Mutational analysis of a nanobody against a peptidase M4 domain

The target was a peptidase M4 C-terminal domain-containing protein from Actinomycetes.

Target sequence: MHYSSGPLNHWFYLASEGSGAKTVNGVSSNSPTCNNKPVTGAGRDVAAKVWYATLTNELTSRSGYAEAREGAIRQAKAIYGKGSAQCTSVAAAFDGIAVPAGTQTCSN

Starting nanobody, numbered sequentially along the chain: QVQLVESGGGLVQAGGSLRLSCAASERIDSFIIMGWFRQAPGKEREFVAAILIEFDYTDYADSVKGRFTISRDNNKNTISLQMNSLKPEDTAVYYCAASSRGSGGFRRGEPGHWGQGTQVTVSS

The structures and binding effects reported here, however plausible, were computed rather than measured.

The first step, I32→S in the binder's CDR1, was predicted to leave the nanobody better able to bind. Isoleucine had rested against target Y3 and L55, whereas serine only grazed L55. Binder F55 gained contact with target L8, although binder F55 and G104 lost backbone hydrogen bonds. These contacts did not readily explain the gain. The variant became the running best.

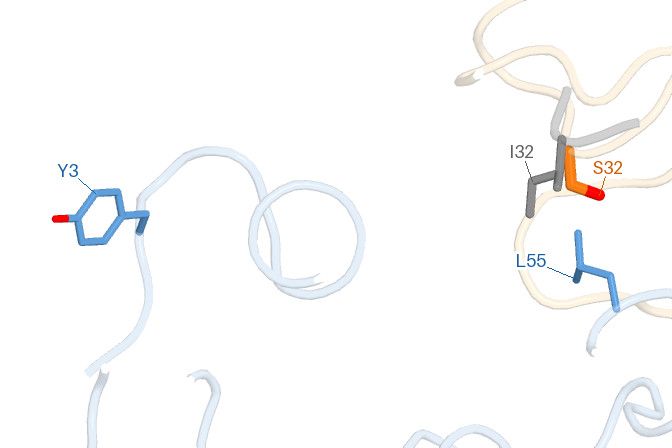
I32→S near target Y3 and L55, with the old side chain in gray, the new one in orange and target residues in blue. Here and below, any dashes link polar atoms that lie close in one sampled model; a bond that most other predictions lack is treated as absent in the text.

Modelling of S32→D + F55→W + S99→N placed the variant above the running best, and all three mutations were kept. Binder D32 formed a hydrogen bond to target Y3. In CDR2, W55 retained the phenylalanine's contacts with target L8, F12 and W51, a hydrophobic patch plausibly suited to a larger ring, and its backbone bonded to target R44. Binder position 99 made no stable contact before or after. No mutation could be credited alone.

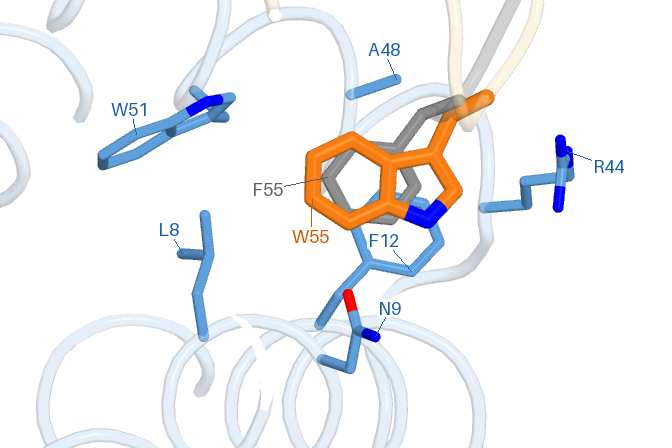
F55→W among target L8, N9, F12, R44, A48 and W51.

For predicted binding, I33→D in CDR1 was very harmful. Isoleucine had lain against target Y52 and L55. Aspartate kept only the Y52 contact and formed a hydrogen bond there, while binder D59 lost its own bond to that tyrosine. A second carboxylate probably competed with the first while placing a charge on a nonpolar surface.

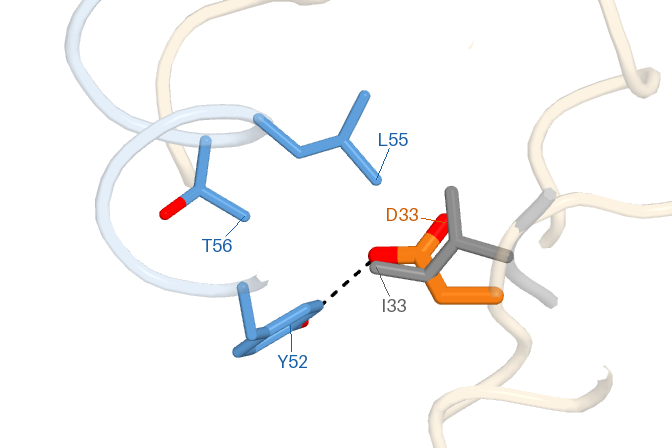
I33→D beside target Y52, L55 and T56.

With D59→V in CDR2, the modelled hold on the target loosened sharply. Aspartate had both touched and hydrogen-bonded target Y52, and valine has no side-chain group able to make that bond. The variant could not be placed reliably on the target, so its contacts were unknown.

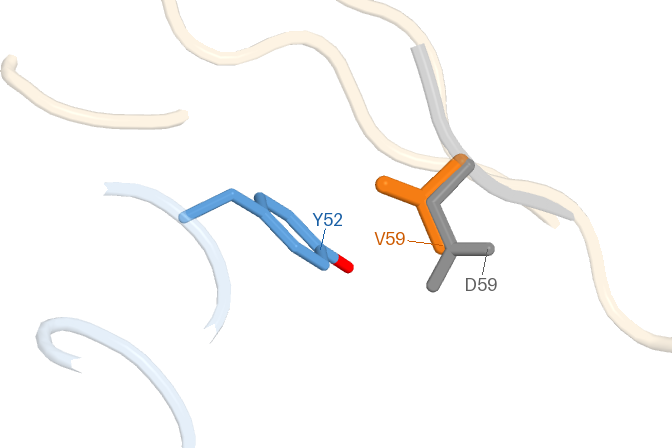
D59→V near target Y52, with the variant superimposed on the earlier design's pose.

Once L52→H + E54→D + R108→S was introduced, the predicted interaction was severely undermined. Binder L52 had sat against target W51 and Y52, E54 had been peripheral, and R108 in CDR3 had bonded to the backbone of target T56 and N57. No dependable pose emerged. Either a polar histidine at the aromatic contact or the loss of the arginine's reach could have contributed.

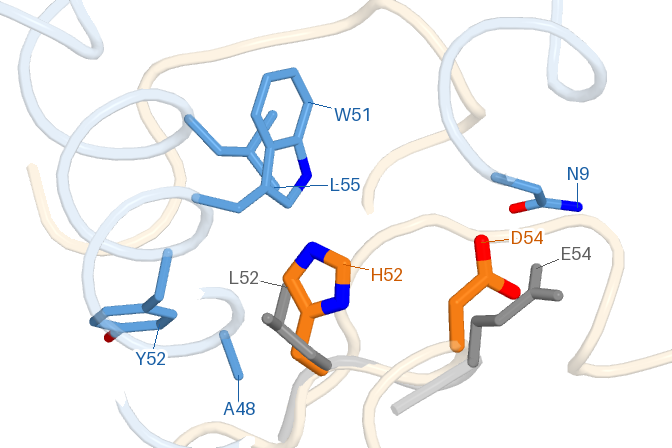
L52→H + E54→D superimposed on the earlier design's pose, with target N9, A48, W51, Y52 and L55.

The Y57→I variant was expected to be far less able to bind. This CDR2 tyrosine had covered A48, K49 and Y52 along a target helix. The variant gave no trustworthy pose, but a shorter, branched side chain seemed a poor substitute for the broad ring.

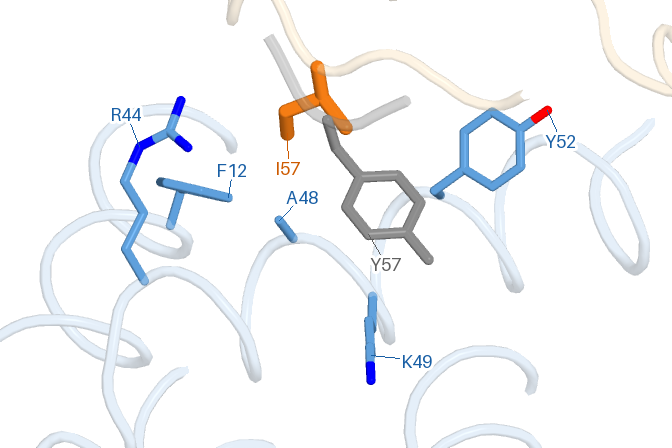
Y57→I with target F12, R44, A48, K49 and Y52.

The calculations put S103→F, in CDR3, below the running best. Serine had shared a backbone hydrogen bond with target S61. Phenylalanine instead lay among target W51, L59, S63, G64, Y65 and A68. The broader contact did not help, perhaps because the loop had to rearrange to seat the ring.

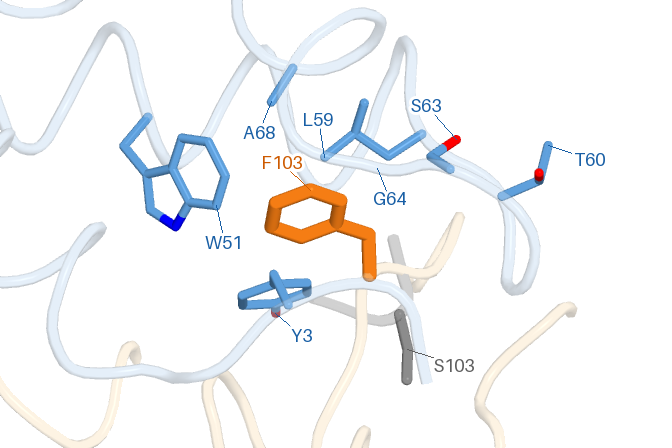
S103→F with target Y3, W51, L59, T60, S63, G64 and A68, the old binder superimposed on the new pose.

In the model, G104→R was beneficial for binding, and it was carried forward. Glycine had only brushed target L55 and L59. Arginine made backbone-to-backbone hydrogen bonds with both and lay against target N57 and E58, where its positive charge may have complemented the glutamate. Binder S103 gained a backbone bond to target L55, and binder R101 and W55 reached target Y3 and N9, respectively. A better-seated CDR3 apparently outweighed the lost contacts of binder I33 with target L55 and of binder R107 with target T56.

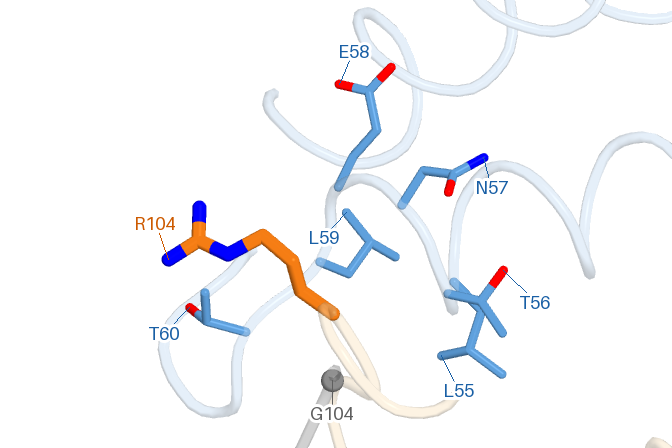
G104→R along target L55 to T60, the old binder superimposed on the new pose.

With L52→M + Y57→F + G105→S, the computed hold on the target loosened. Methionine extended the leucine's contacts to target A48 and L55, and phenylalanine kept those of the tyrosine, but serine lost the glycine's backbone bond to target T56. The bond from binder W55 to target R44 also disappeared, as did the contacts of binder A50 and R101. The loop may have needed glycine's flexibility, although this step did not isolate that effect.

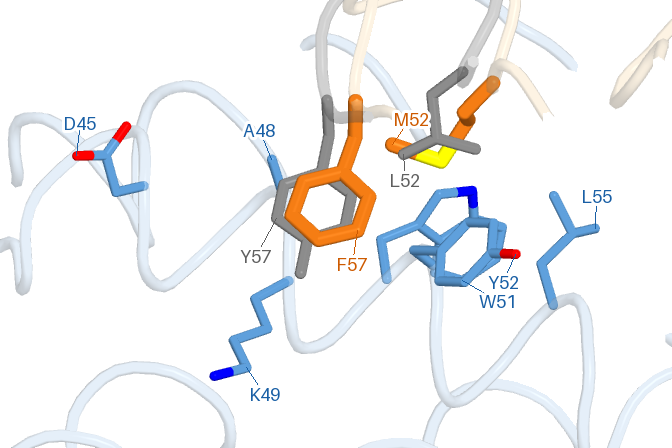
L52→M + Y57→F with target D45, A48, K49, W51, Y52 and L55.

After W55→F + R101→G + R104→G, the modelled interaction was weakened. The smaller ring no longer reached target N9, and binder G101 scarcely met target Y3. Binder G104 kept only the backbone bond to target L59, while its neighbor S103 lost its bonds to target L55 and L59. New contacts by binder I33, E54 and R107 evidently did not compensate.

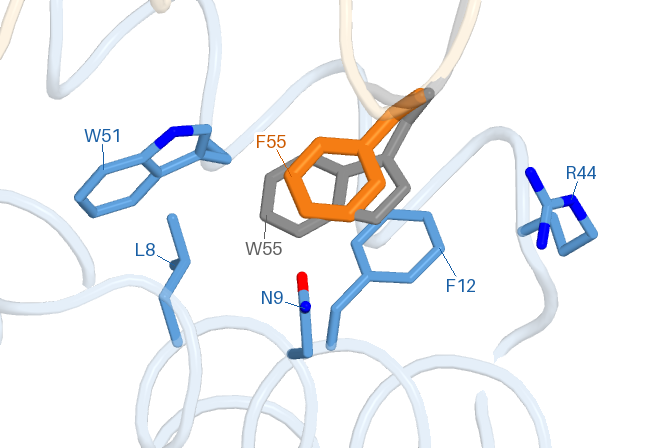
W55→F among target L8, N9, F12, R44 and W51.

The S100→T variant was predicted to be about as able to bind as the running best. Neither side chain at this CDR3 position made lasting contact with the target, so the added methyl group probably had little to act on. The mutation was not retained.

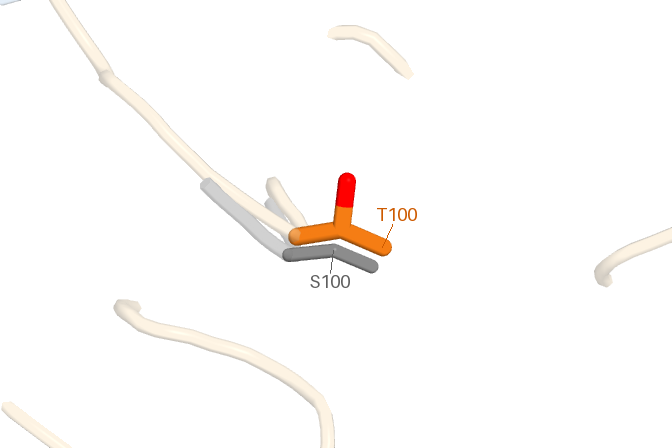
S100→T, with no target residue close enough to be drawn.

Modelling placed D59→K far below the running best. Lysine still touched target Y52 but no longer hydrogen-bonded to it, and a new bond from binder E54 to target N9 did not make up the difference. Together with the valine result, this suggested that the position needed a short hydrogen-bond acceptor for the tyrosine hydroxyl.

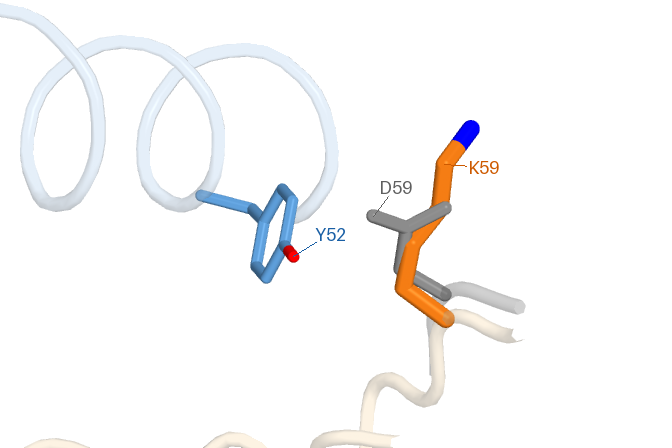
D59→K beside target Y52.

For computed binding, E54→M in CDR2 was essentially inconsequential, and it was not kept. Glutamate had only skimmed target N9. Methionine lay against target S5, while binder W55 exchanged its packing against target N9 for a hydrogen bond. The position appeared to lie at a tolerant edge of the interface.

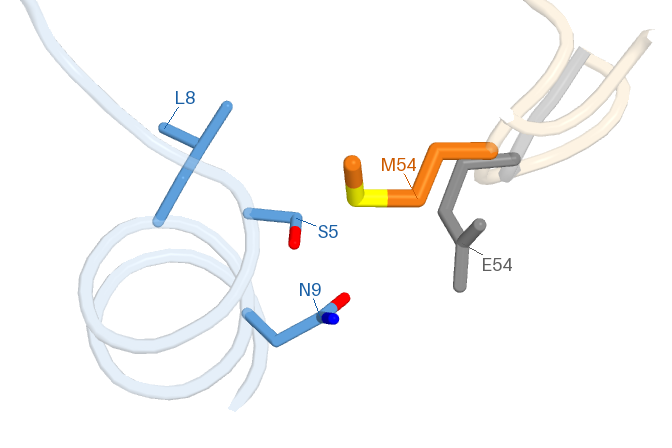
E54→M near target S5, L8 and N9.

With I33→D, now made in the design carrying R104, the predicted hold again loosened greatly. Isoleucine had still been seated on target Y52, and this time the variant had no reliable placement. The altered CDR3 thus did not make aspartate acceptable here.

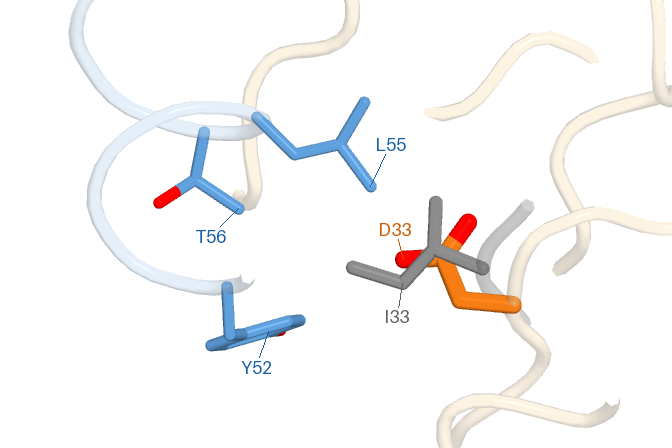
I33→D with target Y52, L55 and T56.

Once D32→A + G105→F + R107→G was introduced, the expected interaction was badly undermined. Alanine gave up the hydrogen bond to target Y3. Phenylalanine lost the backbone bond to target T56 and occupied the patch that binder F103 had reached earlier, while binder S103 parted from target L55. Binder position 107 made only marginal contact in either form. The loss of polar anchors was a likely cause, but could not be assigned to one mutation.

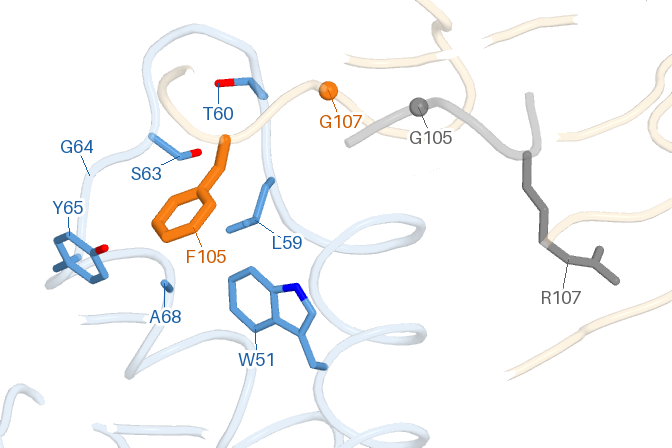
G105→F + R107→G with target W51, L59, T60, S63, G64, Y65 and A68, the old binder superimposed on the new pose.

The I33→P + E54→V + Y57→W variant was computed to be much less able to bind. Tryptophan covered the same helical residues as tyrosine, and valine remained peripheral, but proline made only glancing contact with target Y52 and L55. Binder L52 also left target W51, and binder G102 lost its backbone bond to target Y3. Proline was a reasonable suspect, given the earlier sensitivity of that position, though it was not tested alone.

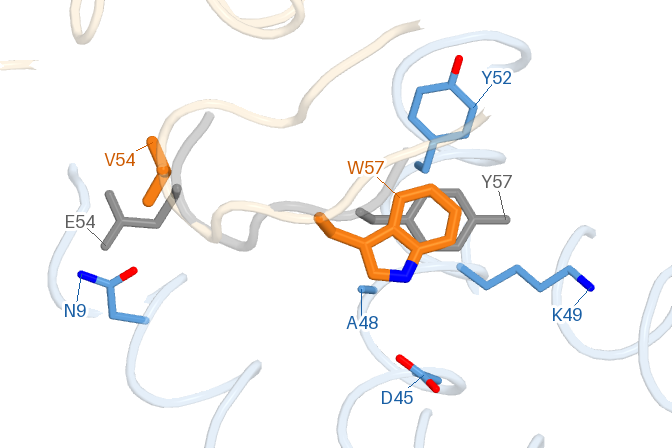
Y57→W + E54→V with target N9, D45, A48, K49 and Y52.

The prediction for W55→I + G102→F + R104→Q fell far below the running best. Isoleucine kept target F12 and gained A48, but lost L8, N9 and W51. Phenylalanine spread over a wide, largely hydrophobic surface without the glycine's bond to target Y3. Glutamine retained the backbone bond to target L59 but not that to L55, and touched T60 in place of N57 and E58. Binder D32, A50 and L52 also lost contacts, suggesting a disturbance across all three loops.

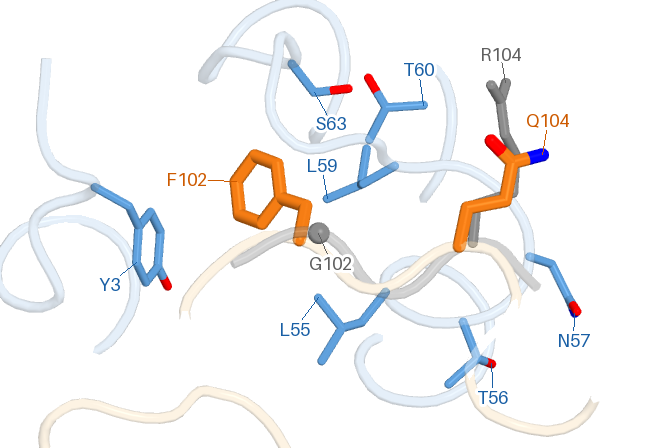
G102→F + R104→Q with target Y3, L55, T56, N57, L59, T60 and S63.

For modelled binding, R104→Y was very harmful. Tyrosine lay against target T60 and S61, abandoning the backbone bonds to target L55 and L59 and the contacts with N57 and E58. The advantage of arginine over glycine therefore seemed to depend on its flexible reach or its charge more than on bulk.

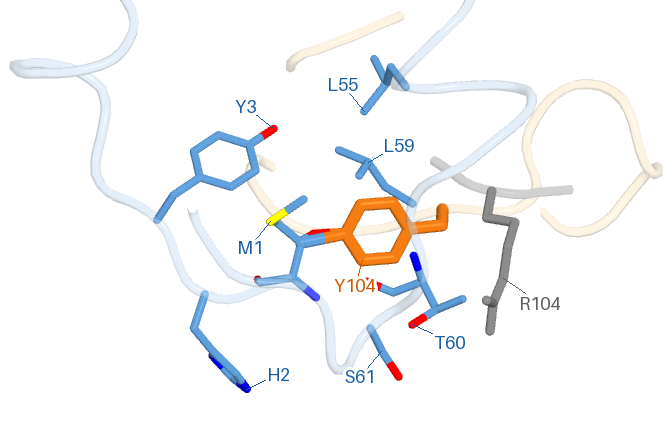
R104→Y with target M1, H2, Y3, L55, L59, T60 and S61, the old binder superimposed on the new pose.

With I33→A, the predicted grip on the target slackened greatly. Alanine did not reach target Y52 and only grazed L55. Binder D32, R101 and G102 all lost interactions with target Y3, although binder R108 gained a bond to the backbone of target N57. Because alanine added no charge, the result implied that the nonpolar volume of isoleucine mattered in itself.

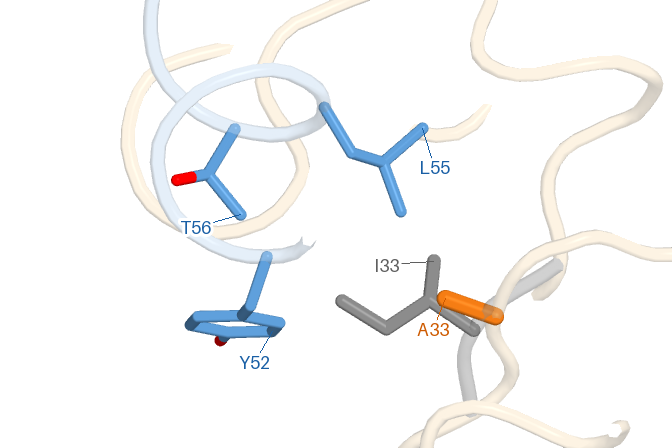
I33→A beside target Y52, L55 and T56.

The best design overall came from the eighth step and differed from the start by I32→D + F55→W + S99→N + G104→R. It was predicted to bind far better than the starting nanobody, and its interface was modelled with confidence.

Final sequence: QVQLVESGGGLVQAGGSLRLSCAASERIDSFDIMGWFRQAPGKEREFVAAILIEWDYTDYADSVKGRFTISRDNNKNTISLQMNSLKPEDTAVYYCAANSRGSRGFRRGEPGHWGQGTQVTVSS

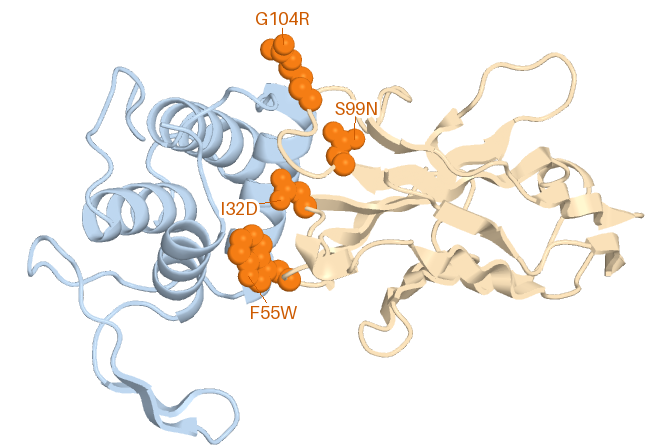
The final complex, with the target in pale blue, the binder in pale orange and the side chains that differ from the start as orange spheres.

Taken together, the predictions favored a binder that surrounded target Y52, with nonpolar I33, A50 and L52 against it, an aromatic residue at 57 along the helix, and D59 supplying a hydrogen bond. Single mutations gave the firmest support for I33, Y57 and D59. The favored design also placed tryptophan at binder position 55 on target L8, F12 and W51, and aspartate at binder position 32 beside target Y3, although neither was tested alone. In CDR3, the models preferred arginine at 104 within a run of small residues, G102, S103 and G105, which let the loop's backbone bond to target Y3, L55, T56 and L59. Binder positions 54 and 100 each tolerated a substitution without gain. The predictions argued against making binder residue 33 smaller or acidic, replacing the acceptor at 59, removing the ring at 57, or putting aromatic side chains at 102 to 105, even where these touched more of the target.